The target is bacterial phosphoribosyl-ATP pyrophosphatase.

Target sequence: MHTIFSTLESLIADRLQAAPEASYVASLNAKGLDAILKKIGEESSEVIIAAKNASHDEIVYEACDLIFHLFILLKQQNIPLSDIEKELTRRLGVSGLTEKANRNTN

Starting nanobody, numbered sequentially rather than by an antibody scheme: QLQLVESGGGLVQAGGSLRLSCTASGSAVLMGWFRQGPGKEREFVAVILVDSGSAYYVDSVKGRFTISRDNAKNTLYLQMNSLKSEDTAVYYCAAAPDDYPRFFQYWGKGTRVTVSS

The predicted pose of the binder on its target:
């Protein structure tokens, strides 16, 4: 996948290798998983606020901040973006009713 | 606070080459090039990490464009080879003082590149 999202993934991986004092990404990762998770919660709240303000630009702005922090989590957990793509692709091929039935047989 | 000045744009025939330059007045963590073609949105072209020199490109320019930097001159370059009419755009130099999500907070005024067929 060669999109701006795959470029962002690679860029985050590179920034994780920088010294924490020289990189926001490395600094956040050095604080640990709970710090990353806190940022995801905060950015999620900012998306909600932006939507309540009915601001197109604020929604896009805060959604991008949320996506950025999700990608930090994924990289920190060694989850490649291709795994996300694979799961989303699977969901497009399986209706909600079919997926529900499959879960119930397990 | 950070000033960026582009130069090197011009008119060139398809298949030709140009080298863009961008001088920066301060330090950055990332520097990059964006472009805006006629009637199009601004798009990412290339970015370089200042400390490692790692470079990333949009697929349409891979193998044709090379981003580089001269640390001593604090100058960013974009070598553009095998130019196509689709590369016609205003090219913007951009800089990020950190890798916080919003990256490119500082922008040059742009330099125009026109590729004639």
């Amino acid at each position: 996948m060669h999109t701006i999202f795959s470029t962002l993934e690679s860029l985050i991986a590179d920034r994780l290798q920088a010294a924490p004092e020289a990189s926001y990404v490395a600094s956040l990762n050095a604080k640990g998983l709970d710090a990353i998770l806190k940022k995801i919660g905060e950015e999620s709240s900012e998306v909600i606020i932006a939507a309540k303000n009915a601001s197109h630009d604020e929604i896009v702005y805060e959604a991008c901040d949320l996506i950025f922090h999700l990608f930090i989590l994924l990289k920190q957990q060694n989850i490649p973006l291709s795994d996300i793509e694979k799961e989303l692709t699977r969901r497009l091929g399986v209706s909600g009713l079919t997926e529900k039935a499959n879960r119930n047989t397990n | 606070q950070l000033q960026l000045v582009e130069s090197g744009g011009g008119l060139v025939q398809a298949g030709g080459s140009l080298r863009l330059s961008c001088t920066a007045s301060g330090s950055a963590v990332l520097m990059g090039w964006f472009r805006q073609g006629p009637g199009k949105e601004r798009e990412f072209v290339a970015v370089i990490l200042v400390d490692s020199g790692s470079a990333y490109y949009v697929d349409s320019v891979k193998g044709r464009f090379t981003i580089s930097r001269d640390n001593a001159k604090n100058t960013l370059y974009l070598q553009m080879n095998s130019l196509k009419s689709e590369d016609t755009a205003v090219y913007y130099c951009a800089a990020a003082p950190d890798d916080y999500p919003r990256f490119f907070q500082y922008w040059g005024k742009g330099t125009r590149v026109t590729v004639s067929s």

Every structure and every effect on binding described here is a computational prediction, not a measurement.

The first mutant, S54T+D99N+Y100M, is predicted to bind far more weakly than the starting design. In the starting nanobody, Ser54 hydrogen-bonds to target Asp14, and Tyr100 rests against target Tyr24. Binder Asp99 forms a salt bridge with target Arg15 and hydrogen-bonds to target Ser23 and the Tyr24 backbone. The mutant cannot be placed reliably on the target. Asparagine lacks the charge for that salt bridge, but any of the three mutations could be responsible.

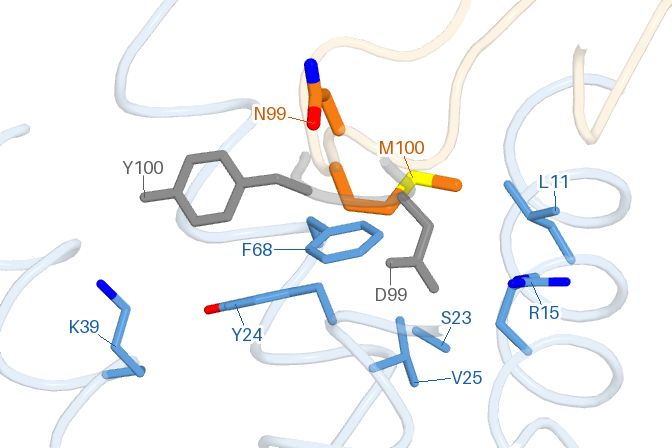
Y100M and D99N near target Arg15, Ser23 and Tyr24, with old side chains in gray, new ones in orange and target residues in blue. In every panel, a dashed line is a polar contact in that particular model; the text goes by what most predictions agree on, which may be fewer bonds.

V29D+D99S+P101S is also expected to hurt badly. Binder Val29 originally grazes target Arg15 and Ala22, while binder Pro101 sits among target Tyr24, Asp65, Phe68 and His69. No dependable binding geometry emerges for the mutant. The serines remove the charge at position 99 and a ring that may stiffen the loop at 101, although neither effect is isolated.

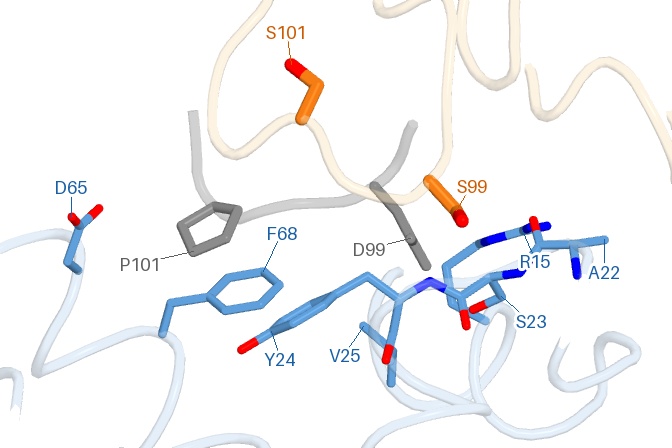
D99S and P101S, overlaid on the earlier design's pose, with target Arg15, Tyr24, Asp65 and Phe68.

With D99E alone, the nanobody is predicted to bind more weakly. Glutamate keeps the negative charge but carries it one methylene farther from the backbone. Its contacts are uncertain, yet the result suggests that charge is not enough: the shorter reach of aspartate may be needed to meet target Arg15, Ser23 and the Tyr24 backbone together.

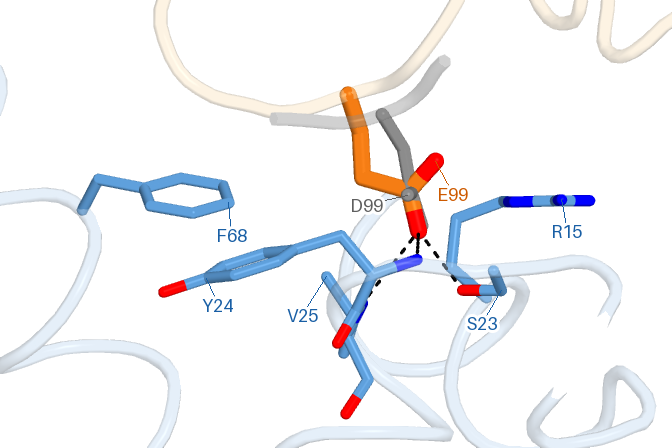
D99E beside target Arg15, Ser23, Tyr24 and Val25.

Y100F is expected to hurt binding. The mutation preserves the binder ring that lies against target Tyr24 and removes only its hydroxyl, yet the complex is no longer modelled with confidence. The hydroxyl may therefore matter in its own right, perhaps as a partner for the nearby target Lys39 and Glu43.

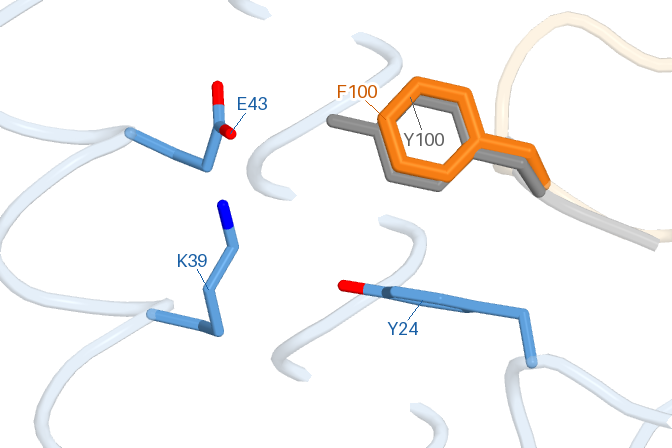
Y100F with target Tyr24, Lys39 and Glu43.

Weaker binding is also predicted for V29A. Binder Val29 only brushes target Arg15 and Ala22, and the mutant has no trustworthy placement, so the contacts do not explain the loss. Valine may help to shape its own loop.

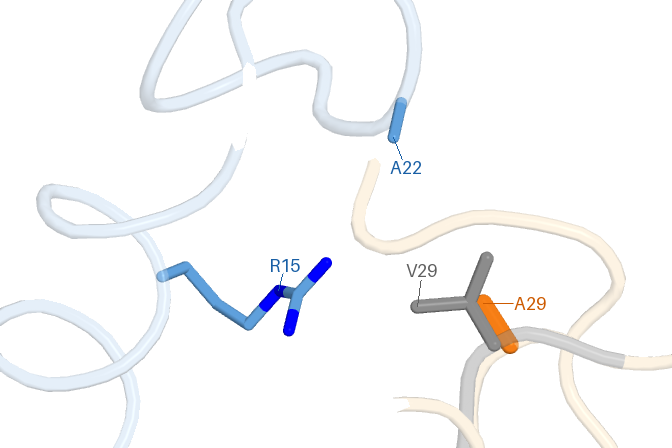
V29A near target Arg15 and Ala22.

The triple mutant L30F+Y56F+D99P is predicted to bind more weakly. Binder Leu30 and Tyr56 both lie against target Leu11, and the tyrosine also hydrogen-bonds to target Asp14. The mutations add bulk at position 30, remove that hydroxyl, and replace the carboxylate at 99 with a rigid ring. Each is a plausible cost, but the new arrangement is too uncertain to distinguish them.

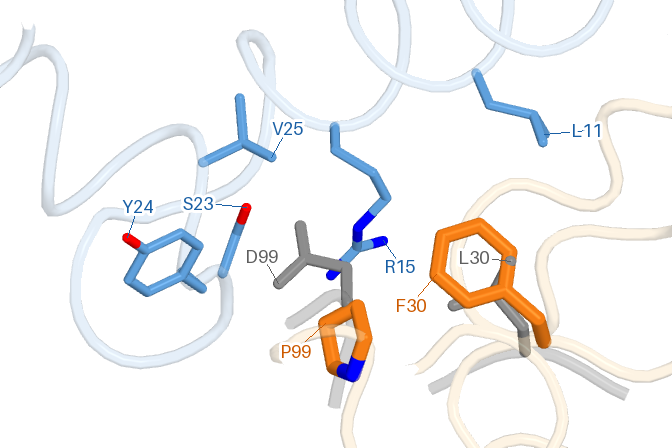
D99P and L30F with target Leu11, Arg15, Ser23 and Tyr24.

V47R is expected to hurt, leaving the starting design as the running best. Binder Val47 makes glancing contact with target Leu11. Where the arginine would settle is unclear, but a long, charged side chain is probably a poor match for a position facing this hydrophobic residue.

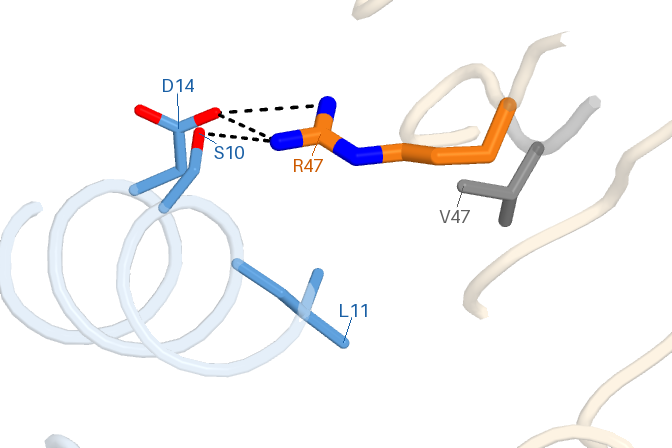
V47R near target Ser10, Leu11 and Asp14.

L49T is predicted to bind more tightly and becomes the running best. Binder Leu49 presses against target Asp14 and Arg15, whereas threonine only skims these residues and target Leu11. The gain thus comes with less contact. A small polar side chain may suit this charged stretch of helix better than a hydrophobic one that screens it from water.

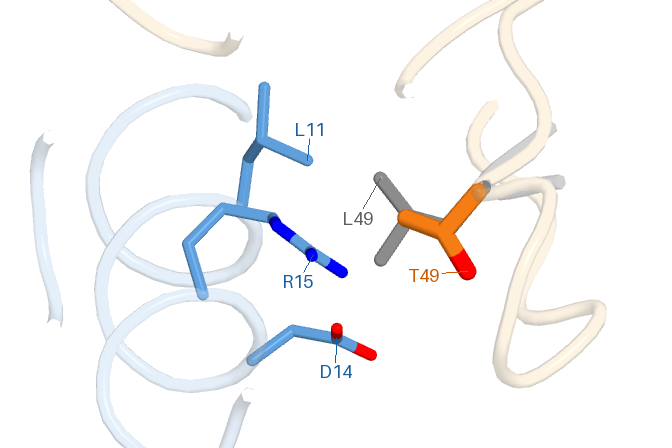
L49T facing target Leu11, Asp14 and Arg15.

Adding R102L is expected to help greatly, and the mutation is carried forward with L49T. Binder Arg102 hydrogen-bonds to target Tyr61 and forms salt bridges with target Glu62 and Asp65; leucine gives these up and settles against target Phe68. Other contacts shift as well. Binder Asp98 gains a hydrogen bond to the backbone of target Tyr24, as does binder Tyr56 to that of target Ser10, while binder Asp99 and Pro101 stop packing against Tyr24. The benefit probably reflects both a hydrophobic match and a reseating of the loop.

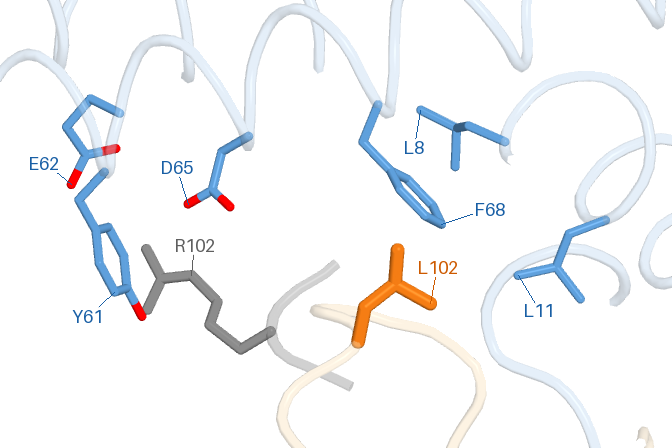
R102L among target Leu8, Leu11, Tyr61, Glu62, Asp65 and Phe68.

On this background, T49V is predicted to bind much more weakly. Binder Thr49 now rests against target Arg15, and valine contacts target Asp14 as well, as leucine did. Binder Asp98 and Asp99 lose their hydrogen bonds to the backbone of target Tyr24 and Val25, respectively. Because valine is nearly the same shape as threonine, the comparison suggests that polarity, more than small size, is what suits this position.

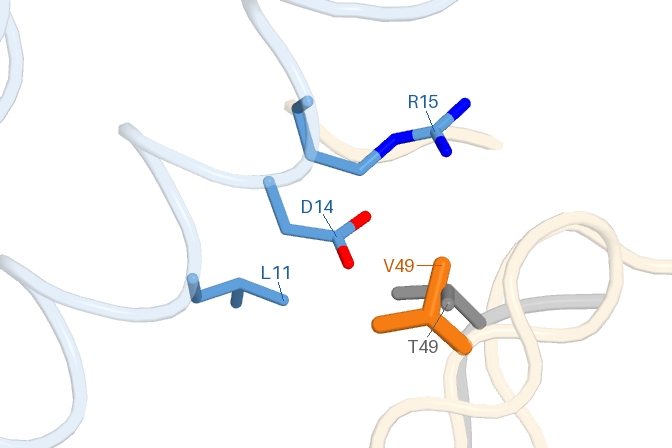
T49V beside target Leu11, Asp14 and Arg15.

L102F is expected to hurt considerably. Phenylalanine retains the contact with target Phe68 and extends to target Leu8 and Leu11, but binder Asp98 loses both its packing and its backbone hydrogen bond with target Tyr24. The larger ring may reach more hydrophobic surface only by displacing the rest of the loop.

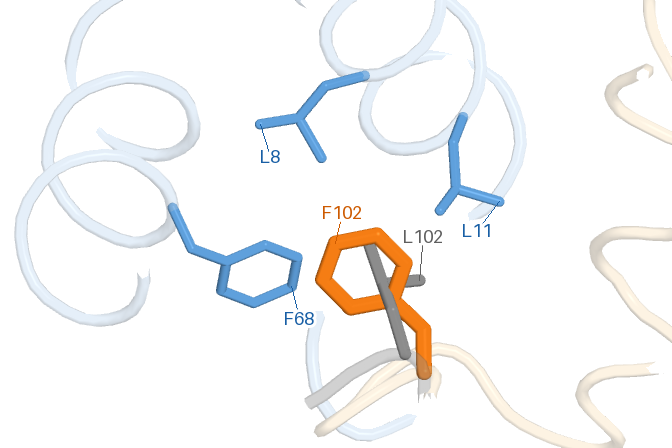
L102F with target Leu8, Leu11 and Phe68.

Much weaker binding is predicted for D98M. Methionine cannot reproduce the aspartate's hydrogen bond to the backbone of target Tyr24 and scarcely reaches that residue. The neighbouring binder Asp99 also loses its hold on target Val25, although binder Leu30 regains contact with target Leu11. Aspartate at 98 therefore seems to help seat its neighbour against the target.

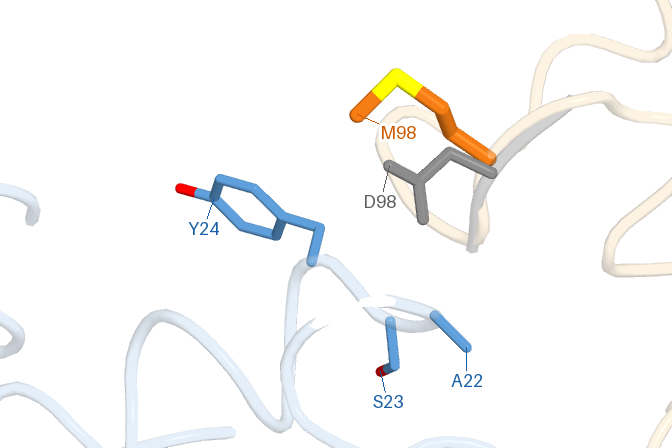
D98M next to target Ala22, Ser23 and Tyr24.

The L102Y mutant is predicted to bind far more weakly than the running best. Tyrosine touches target Leu8 in addition to Phe68, while binder Tyr100 loses its packing against target Asp65. The two aromatic replacements disturb different contacts, but together they suggest that this site accommodates a branched aliphatic side chain better than a broad, flat ring.

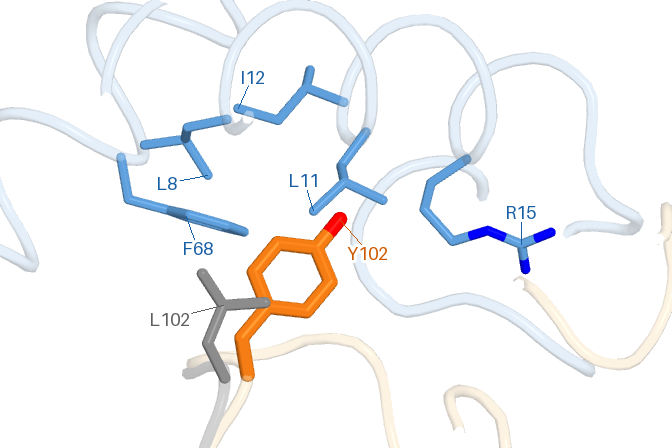
L102Y near target Leu8, Leu11, Ile12 and Phe68.

P97L+P101G+F103R is expected to help, and all three mutations join the running best. Binder Phe103, which began against target Leu8, Leu11 and Phe68, by now lies against target Tyr61. Arginine keeps that contact and adds a hydrogen bond to Tyr61 and a salt bridge to target Asp65. Binder position 97 has no persistent target contact before or after, and position 101 remains marginal. Elsewhere, binder Tyr56 trades its hydrogen bond to target Ser10 for one to Asp14, binder Tyr100 gains one to target Lys39, and binder Asp98 loses its bond to target Tyr24. The arginine offers the most visible explanation, but removing the prolines may also relax the loop, and the contributions cannot be separated.

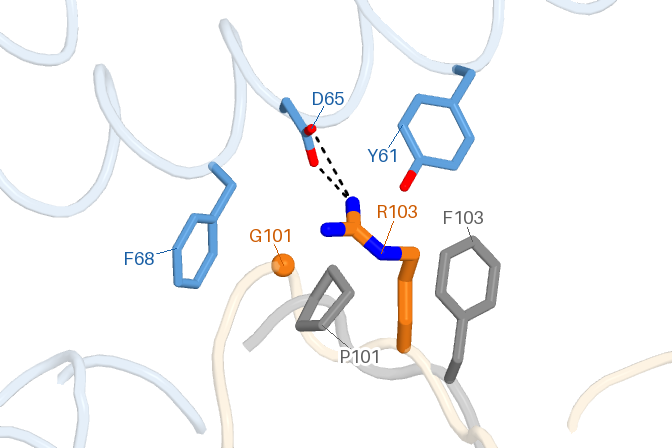
F103R and P101G with target Tyr61, Asp65 and Phe68.

With V47W, the nanobody is predicted to bind more weakly. Tryptophan reaches target Thr7, whereas valine only grazes target Leu11. However, the hydrogen bonds from binder Tyr56 to target Asp14 and from binder Tyr100 to target Lys39 disappear, and binder Leu102 leaves target Phe68. Taken with V47R, this suggests that there is little room for a large side chain here.

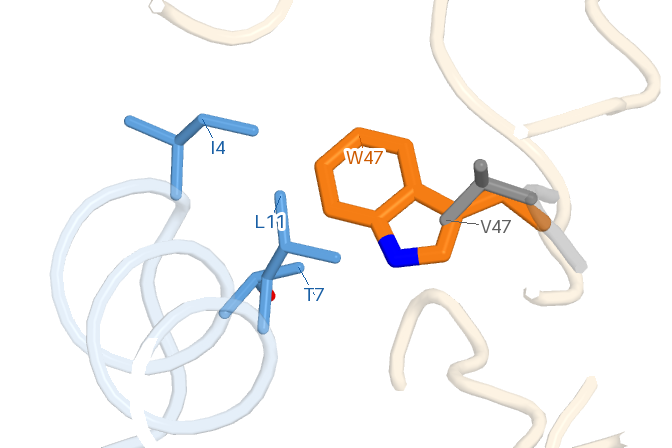
V47W near target Ile4, Thr7 and Leu11.

D51W is expected to hurt. Binder Asp51 forms a salt bridge with target Arg15 but also sits close to the like charge of target Asp14. Tryptophan removes both interactions and leans on target Ala18, while binder Thr49 gains a hydrogen bond to target Asp14. The salt bridge appears to be worth more than the new contacts and relieved repulsion, though the added bulk may also carry a cost.

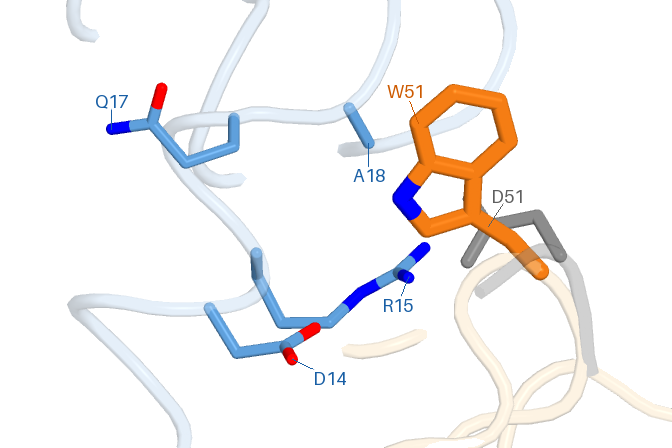
D51W beside target Asp14, Arg15, Gln17 and Ala18.

The prediction for L30V is weaker binding. Binder Leu30 lightly touches target Leu11 and Arg15, and the shorter valine makes no lasting contact. Binder Val47 closes onto target Leu11, but binder Tyr56 loses its hydrogen bond to target Asp14. Even a marginal contact residue may thus help to position the nanobody along the helix.

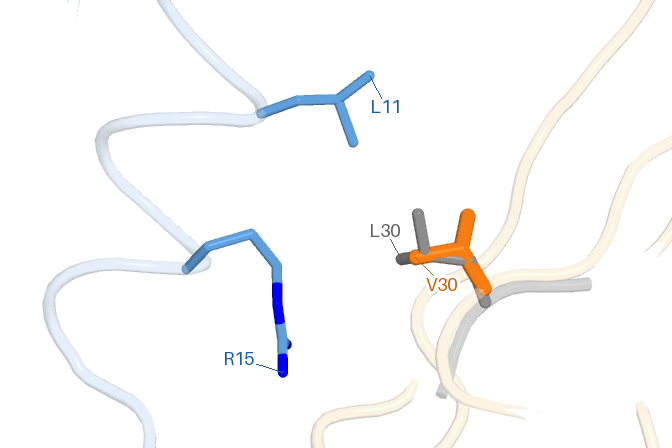
L30V with target Leu11 and Arg15.

The best design overall is L49T+P97L+P101G+R102L+F103R. Its interface is modelled with confidence, and it is predicted to bind far more tightly than the starting nanobody.

Final sequence: QLQLVESGGGLVQAGGSLRLSCTASGSAVLMGWFRQGPGKEREFVAVITVDSGSAYYVDSVKGRFTISRDNAKNTLYLQMNSLKSEDTAVYYCAAALDDYGLRFQYWGKGTRVTVSS

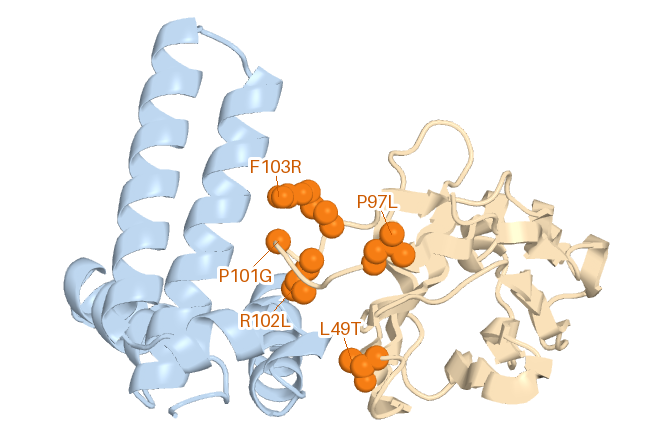
The final complex, with the target in pale blue, the binder in pale orange and the side chains that differ from the start as orange spheres.

For this target, the predictions favor a binder whose long loop combines precise polar contacts with a compact hydrophobic anchor. Binder Asp99 pairs with target Arg15 and hydrogen-bonds to target Ser23 and the backbone of Tyr24 and Val25, with binder Asp98 apparently in support. Binder Tyr100 supplies a ring for target Tyr24 and His69 and a hydroxyl for target Lys39 and Glu43. Leucine at binder position 102 fits the patch formed by target Leu8, Leu11 and Phe68. Arginine at 103 complements target Tyr61 and Asp65, although its benefit is seen only together with the proline replacements.

Around target Asp14 and Arg15, the predictions favor polar binder residues: threonine at 49, aspartate at 51, and the hydrogen-bonding Ser54 and Tyr56, neither of which is tested alone. They disfavor hydrophobic side chains at binder positions 49, 51 and 98, large ones at 47, aromatic ones at 102, and shorter ones at 29 and 30, as well as lengthening Asp99 or removing the hydroxyl of Tyr100. Extra packing is not expected to help when it comes at the expense of the surrounding polar contacts.